Interviewer: The target is a glycosyltransferase from Streptococcus ruminantium, possibly just one domain of it: MITVLMATYNGSSFIVKQLESIRKQTVRANRVIILDDCSTDNTFEIVNKFIEQYSLTNWTNCRNTFNKGHYQTFIELTTMAEEGYVFFFRSG

The starting nanobody, numbered sequentially along its chain, is: QVQLVESGGGLVQAGGSLRLSCAASGFTGTIILMAWYRQAPGKEREWVAAISVRGGTTKYADSVKGRFTISRDNAKNTVYLQMNSLKPEDTAVYYCYVQSITEYWGQGTQVTVSA

Predicted structure:
């Protein structure tokens, strides 16, 4: 089981390249979970559109309703992973 | 309509135990994390414990490790917090928290630990 975790915050300029890198990996992740820490730009919407465009049914994009900061976002996101290998990335 | 219904709070003497419950209903998306937060008077709301949707991962704040246990009933979408060896410092309003596409908060249940 390979889980990719990504925290996002105001990453609109680079987020698509990062998502493509994850999608195109030779060893595909079994699950991708993305947690947006209440971006003020369109980062969250860009991720939703990317998931829809490629029909990525094993990807989940979710968001906080206020900015909790890097530490709390990391705690929440890393708790969302079940057993197996976990890879953590940040955008923004 | 999403609902988070908390129960199990109350008054207890130091060294005692309480079990909090939070029943989650009305979600149209997948619940991916359930957690408990607490807020003491005059302090910021702080994270206490979290559990993954299938229960494979649990995490605890350092101040409660070894005393509190988070668990869930997958069939009922219910999360529990077993609180043992309670201290006056644990006095707070305890909030149920669910992440599912966005975050949801319960109304809170008061826990008071007397010396």
């Amino acid at each position: 089981m390979i889980t990719v975790l990504m925290a996002t915050y105001n990453g609109s300029s680079f987020i698509v390249k990062q998502l493509e890198s994850i999608r195109k990996q030779t060893v595909r992740a079994n699950r991708v979970i993305i947690l947006d820490d209440c971006s003020t730009d369109n980062t969250f919407e860009i991720v939703n559109k990317f998931i829809e465009q490629y029909s990525l049914t094993n990807w989940t994009n979710c968001r906080n309703t206020f900015n909790k900061g890097h530490y709390q976002t990391f705690i929440e996101l890393t708790t969302m992973a079940e057993e197996g290998y976990v890879f953590f990335f940040r955008s923004g | 309509q999403v609902q988070l219904v908390e129960s199990g709070g109350g008054l207890v003497q130091a060294g005692g135990s309480l079990r909090l419950s939070c029943a989650a209903s009305g979600f149209t998306g997948t619940i991916i994390l359930m957690a408990w937060y607490r807020q003491a008077p005059g302090k910021e709301r702080e994270w206490v414990a979290a559990i993954s949707v299938r229960g494979g991962t649990t995490k605890y704040a350092d101040s409660v490790k070894g005393r509190f246990t988070i668990s869930r009933d997958n069939a009922k979408n219910t999360v529990y917090l077993q609180m043992n060896s309670l201290k006056p410092e644990d006095t707070a309003v305890y909030y149920c928290y669910v992440q599912s596409i966005t975050e949801y908060w319960g109304q809170g249940t008061q826990v008071t630990v007397s010396a």

Designer: Every structure and outcome here is computed, with each effect judged by comparing predicted interfaces rather than by measurement.

Interviewer: The first round combines Thr57→Ile/Tyr97→Leu/Ile101→Tyr. What happens?

Designer: The modelled interface improves, and this becomes the running best. In CDR3, Tyr101 keeps the backbone hydrogen bond to target Arg63, while its ring reaches target Phe44 and it hydrogen-bonds to Asn48. Leu97 gives up the old tyrosine's bonds to target Lys68 and Glu76. In CDR2, Ile57 stays against target Thr79, trading a bond to Ala81's backbone for contact with Glu82. No single replacement can take the credit.

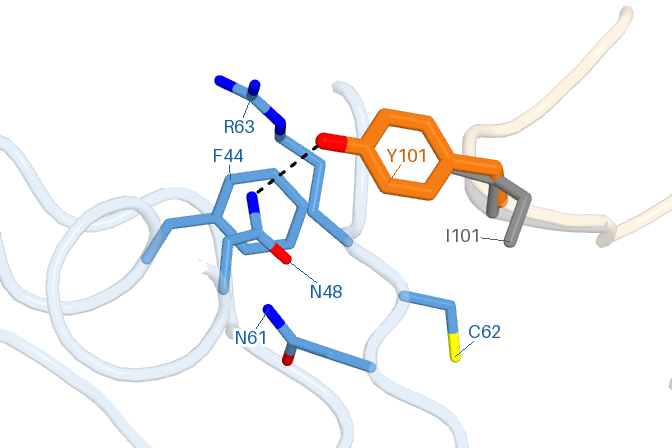
Ile101→Tyr near target Phe44, Asn48 and Arg63, with the old side chain gray, the new one orange and target residues blue. The close-ups each come from a single predicted structure, whose polar contacts are dashed; the discussion ignores those that don't recur across predictions.

Interviewer: What about Ser52→Asn, in CDR2?

Designer: That brings a large predicted loss. Serine rests against target Thr79 and hydrogen-bonds to Glu82. Asparagine bonds instead to the target backbone from Thr79 to Ala81, while framework Tyr37 and Trp47 lose contacts with target Lys68 and Gln72. The larger side chain may unsettle the wider fit.

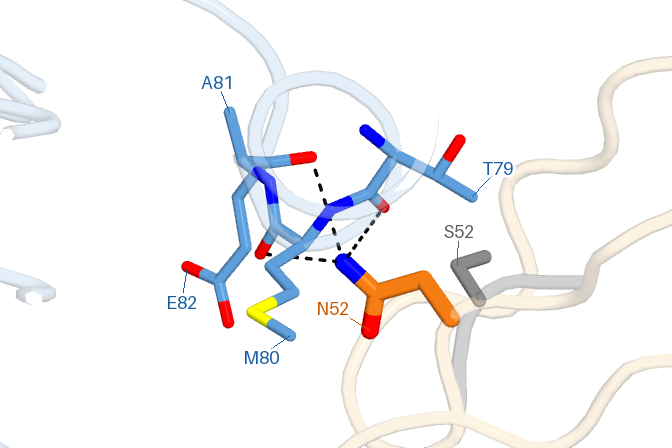
Ser52→Asn beside target Thr79, Met80, Ala81 and Glu82.

Interviewer: And Gly55→Glu, in the same loop?

Designer: It underperforms badly in silico. Glycine only grazes target Glu82, whereas glutamate presses a negative charge against it, and binder Ser52 loses its bond to that residue. Repulsion is a likely cause, though the loop may also need glycine's flexibility.

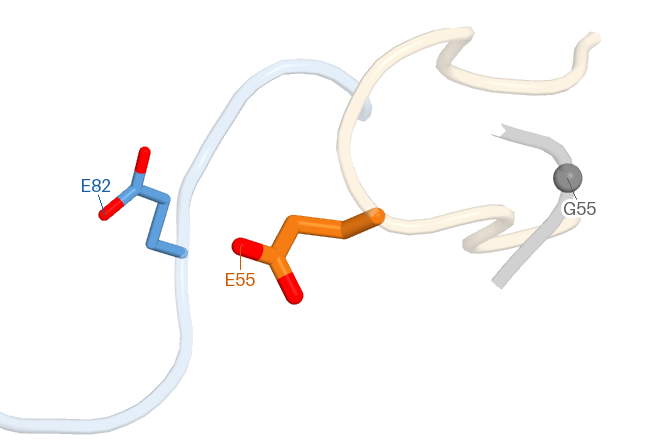
Gly55→Glu near target Glu82, with the old binder laid onto the new pose.

Interviewer: How does Glu103→Leu fare in CDR3?

Designer: The modelled interface deteriorates sharply. Glutamate lies against target Asn64 and Thr65, hydrogen-bonds to Thr65 and forms a salt bridge with Lys68. Leucine's side chain can form neither kind of bond. The variant cannot be placed reliably, so its own contacts are unknown.

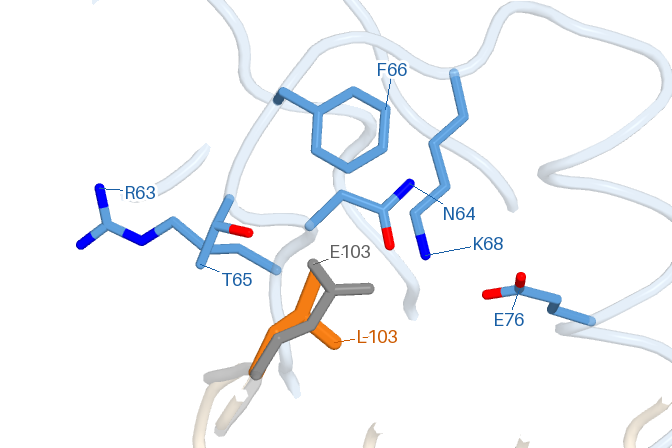
Glu103→Leu near target Asn64, Thr65 and Lys68, with the variant laid onto the earlier design's pose.

Interviewer: What does Gly29→Phe do in CDR1?

Designer: It gives a predicted gain and joins the running best. Neither residue touches the target consistently, so the contacts don't explain this. An effect on the loop's shape is possible.

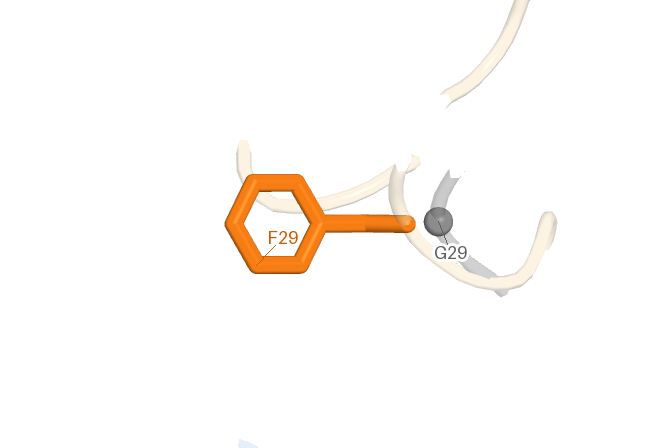
Gly29→Phe, with no target residue close enough to be drawn.

Interviewer: Next is Ile51→Tyr/Lys59→His/Tyr101→Phe. How does that compare?

Designer: It falls far below the running best in silico, with no dependable placement on the target. In CDR2, Ile51 only brushes target Thr79, while Lys59 lies along Ile75 and hydrogen-bonds to Thr78, which a shorter histidine might not reach. Phe101 lacks the hydroxyl for bonding to target Asn48. Any of these replacements could be responsible.

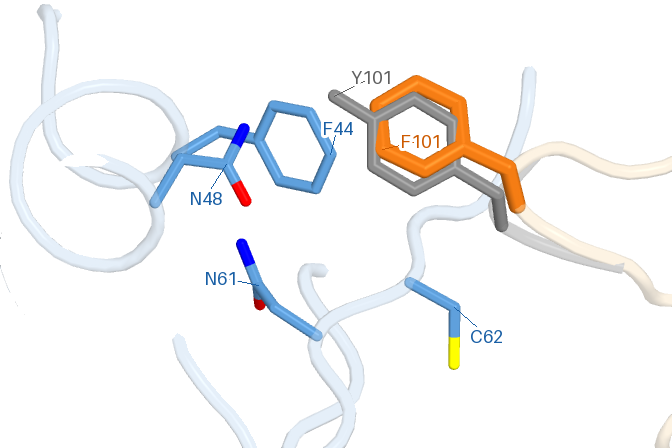
Tyr101→Phe near target Phe44 and Asn48.

Interviewer: What comes of Glu103→Gln?

Designer: A large predicted loss. Glutamine keeps contact with target Asn64 and Thr65 and hydrogen-bonds to Asn64, Lys68 and Glu76, but the salt bridge is gone. Since it has nearly glutamate's shape, I infer that the charge pairing with Lys68 matters, even with the target's acidic Glu76 nearby.

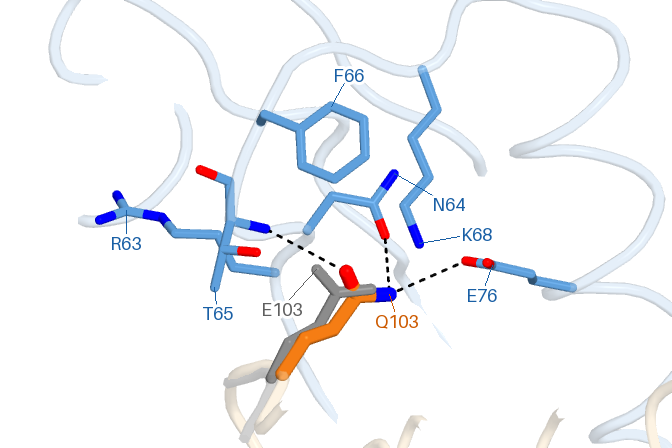
Glu103→Gln among target Asn64, Thr65, Lys68 and Glu76.

Interviewer: And Ser52→Pro?

Designer: The modelled interface deteriorates greatly. Proline still meets target Thr79 but cannot donate serine's hydrogen bond to Glu82. Binder Arg54 also loses its backbone bond to Glu82, and Ile57 leaves Thr79, suggesting that the rigid ring disturbs CDR2.

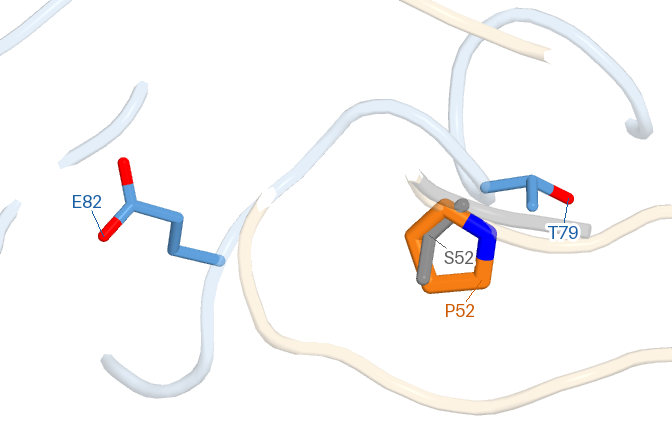
Ser52→Pro beside target Thr79 and Glu82.

Interviewer: Glu103→Leu comes up again, now with Phe29 in the binder. What is the result?

Designer: Once more it underperforms heavily in silico, and its position on the target is uncertain. As with glutamine, the charge that pairs with target Lys68 is missing.

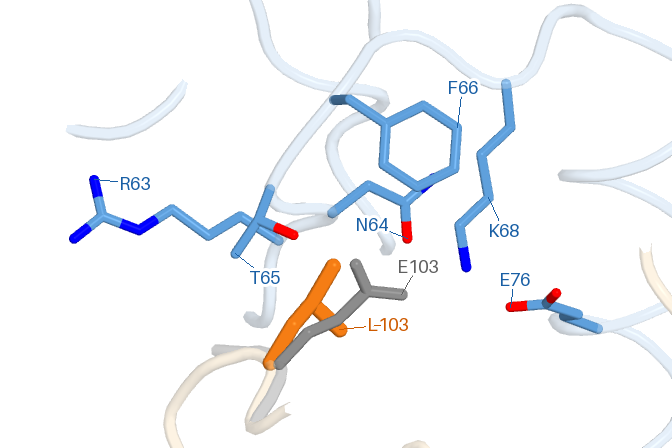
Glu103→Leu near target Thr65, Lys68 and Glu76, with the variant laid onto the earlier design's pose.

Interviewer: What about Leu33→Phe, in CDR1?

Designer: The modelled interface is essentially unchanged, so leucine stays. Both side chains sit against Glu76, Thr79 and Met80 on a target helix, although binder Gln99 loses touch with Met80. The site seems to accept either hydrophobic residue without rewarding extra bulk.

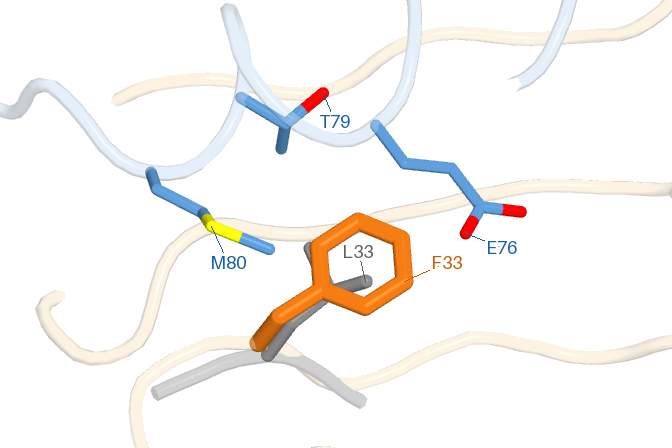
Leu33→Phe against target Glu76, Thr79 and Met80.

Interviewer: How does Thr102→Leu do in CDR3?

Designer: It produces a predicted loss. Threonine skims target Arg63 and Thr65, and leucine skims only Arg63. Such faint contacts explain little, though threonine's branched shape may suit the extended backbone between binder Tyr101 and Glu103.

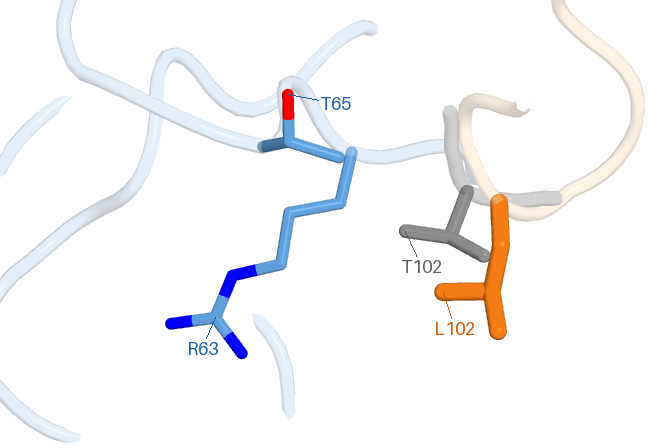
Thr102→Leu near target Arg63 and Thr65.

Interviewer: And Tyr101→Gln, next door?

Designer: The predicted loss is large. The backbone bond to target Arg63 survives, but the contacts with Phe44 and Asn48 disappear. Binder Ile32 and Gln99 also come away from target Cys62. A flexible polar side chain appears to be a poor substitute for the ring.

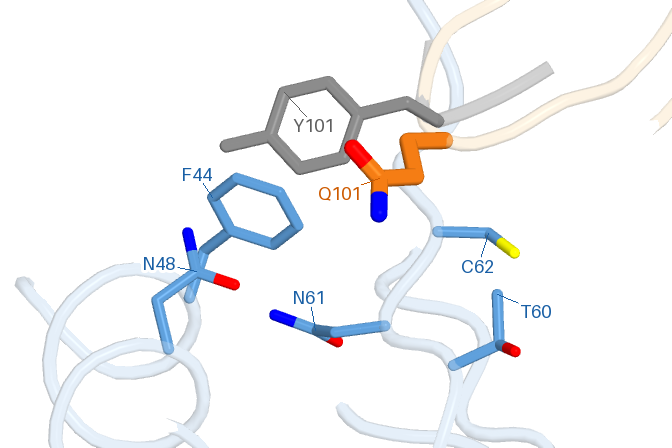
Tyr101→Gln near target Phe44, Asn48 and Cys62.

Interviewer: What does Tyr101→Leu give?

Designer: It underperforms in silico, though less severely than glutamine. Leucine also keeps the backbone bond while missing target Phe44 and Asn48. Hydrophobic character may help somewhat, but tyrosine's reach and hydroxyl seem to suit that helix better.

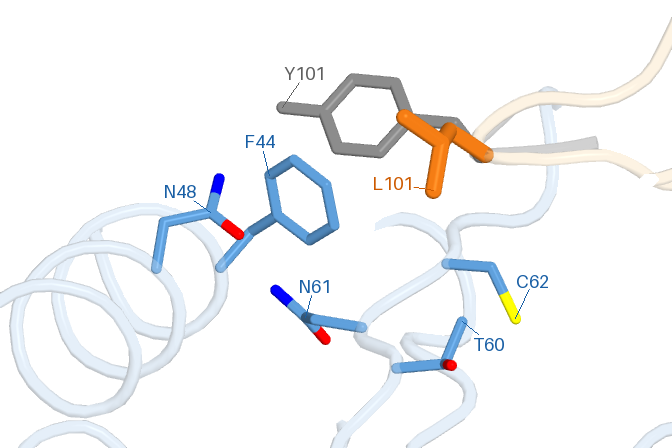
Tyr101→Leu near target Phe44 and Asn48.

Interviewer: How about Ser52→Thr/Arg54→Leu/Ile57→Val, all in CDR2?

Designer: The modelled interface deteriorates markedly. Thr52 keeps a hydrogen bond to target Glu82, but both it and Val57 leave Thr79. Leu54 rests on target Arg31, giving up arginine's backbone bond to Glu82 and salt bridge with Glu83. Losing a positive charge beside this acidic loop could hurt, but the effects can't be separated.

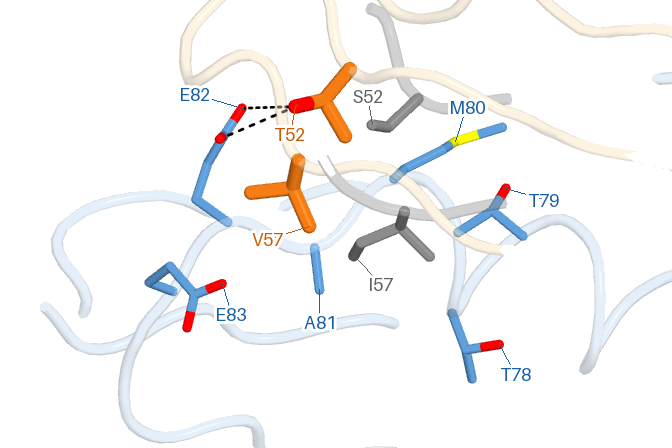
Ser52→Thr/Ile57→Val near target Thr79, Met80, Glu82 and Glu83.

Interviewer: What happens with Ile32→Trp/Ile51→Val/Thr102→Pro?

Designer: There is a large predicted loss, and no trustworthy arrangement of the complex emerges. In CDR1, Ile32 nestles against target Cys62 and Met80, where tryptophan might be too bulky. Ile51 and Thr102 hardly meet the target, though proline could distort CDR3. The cause remains open.

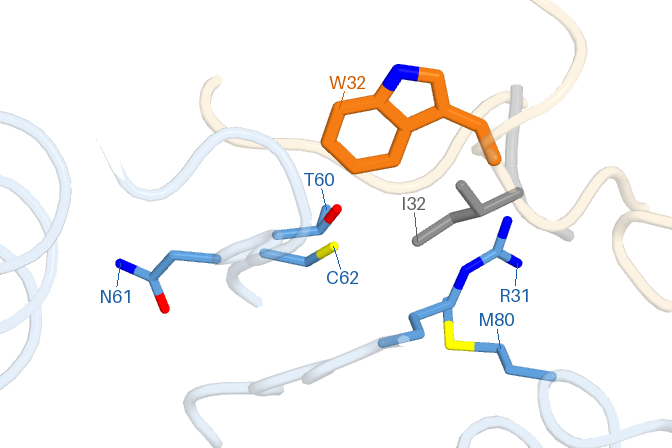
Ile32→Trp near target Thr60, Cys62 and Met80.

Interviewer: And Gly55→Asp?

Designer: It underperforms by a wide margin in silico. Like glutamate, aspartate brings a negative charge against target Glu82, which glycine scarcely touches. Binder Ser52 and Arg54 lose their hydrogen bonds to that residue. Only acidic replacements have been tried here, so repulsion can't be distinguished from a need for glycine.

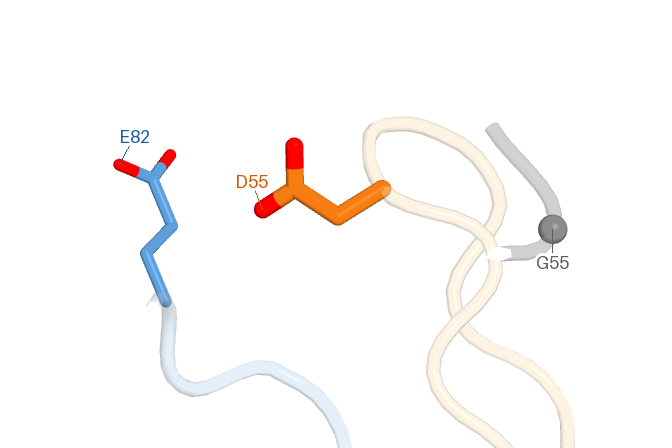
Gly55→Asp near target Glu82, with the old binder laid onto the new pose.

Interviewer: What does Ile32→Met do?

Designer: The modelled interface improves, and Met32 is carried forward. It keeps contact with target Met80 and exchanges Cys62 for target Ile33 and Thr60, both in strands. A longer, flexible hydrophobic side chain probably fits this patch better than branched isoleucine.

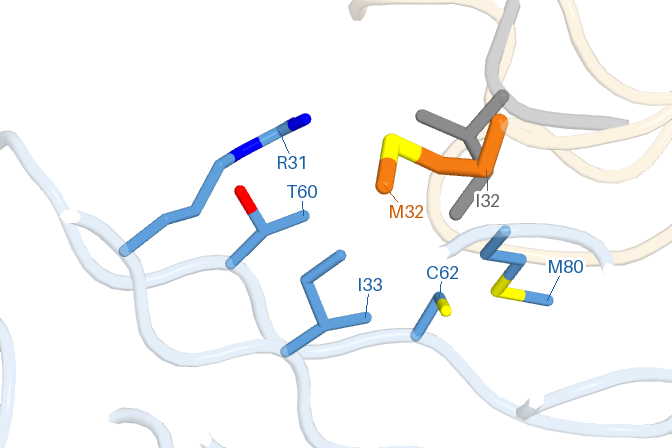
Ile32→Met among target Ile33, Thr60, Cys62 and Met80.

Interviewer: How does Ser52→Asp fare?

Designer: It brings a steep predicted loss. In the running best, serine now shows only its contact with target Thr79, which aspartate keeps, while binder Lys59 loses contact with target Ile75. The contacts explain little. A charge near target Glu82 may hurt, but neutral asparagine and proline also lose, suggesting little tolerance for anything larger than serine.

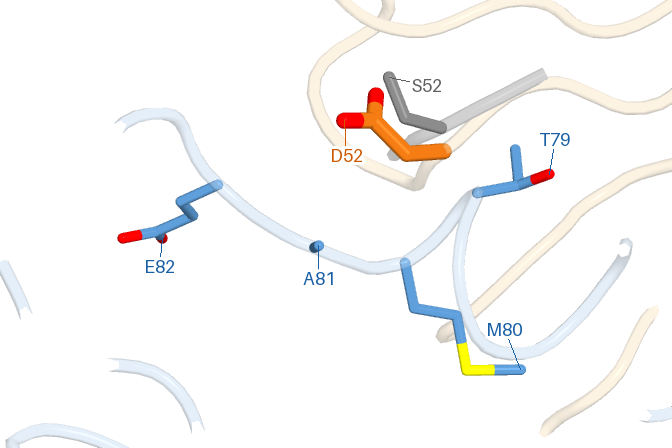
Ser52→Asp beside target Thr79 and Glu82.

Interviewer: And Leu97→Tyr/Thr102→Arg/Glu103→Gln, in CDR3?

Designer: The combination underperforms strongly in silico. Tyr97 restores hydrogen bonds to target Lys68 and Glu76, and Arg102 merely brushes Arg63. Gln103 bonds along the target from Arg63 to Phe66 but lacks the salt bridge, while framework Tyr37 and Trp105 lose bonds to target Glu76 and Thr65. Glu103→Gln is costly alone, so it is a plausible cause, though the others may contribute.

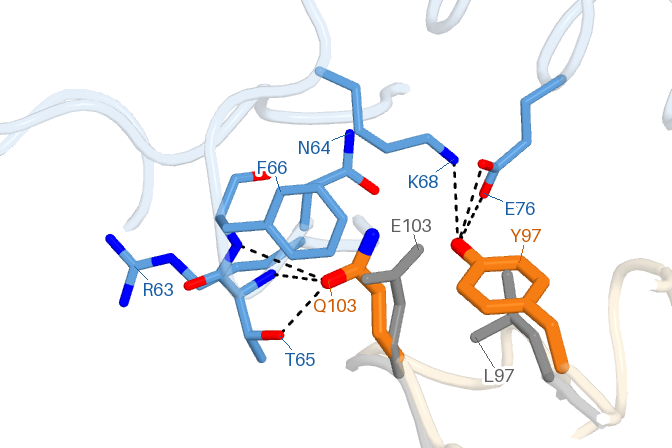
Leu97→Tyr/Glu103→Gln near target Thr65, Phe66, Lys68 and Glu76.

Interviewer: Which design is best overall?

Designer: The one carrying Gly29→Phe/Ile32→Met/Thr57→Ile/Tyr97→Leu/Ile101→Tyr. It far outperforms the start in silico, and its interface is predicted with confidence. Its sequence is: QVQLVESGGGLVQAGGSLRLSCAASGFTFTIMLMAWYRQAPGKEREWVAAISVRGGITKYADSVKGRFTISRDNAKNTVYLQMNSLKPEDTAVYYCLVQSYTEYWGQGTQVTVSA

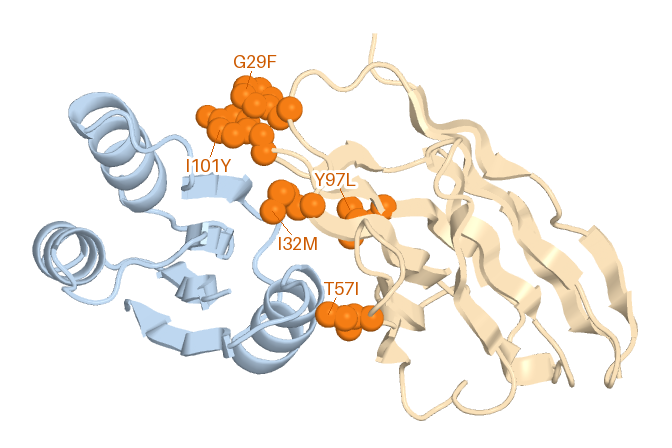
The whole final complex, with the target pale blue, the binder pale orange and side chains that differ from the start as orange spheres.

Interviewer: What does this target want from a binder?

Designer: In CDR3, the predictions favor a negative charge at 103, facing target Lys68 and Thr65, and tyrosine at 101, reaching target Phe44 and Asn48. Gln99 and Tyr101 hold the backbone of target Arg63. In CDR1, they favor flexible, hydrophobic methionine at 32 and either leucine or phenylalanine at 33, both positions meeting target Met80. Phe29 helps for reasons the contacts don't show.

In CDR2, they favor small Ser52 and Gly55. The best design also keeps Arg54 paired with target Glu82, Ile57 against Thr79 and Lys59 bonded to Thr78. Framework Tyr37, Trp47 and Trp105 complete the interface, although none of these supporting residues is tested alone.

The predictions argue against neutralizing 103, shrinking 101, putting leucine at 102, enlarging 52 or placing acidic side chains near target Glu82. They also show that extra hydrogen bonds need not make up for a lost salt bridge or a disturbed fit.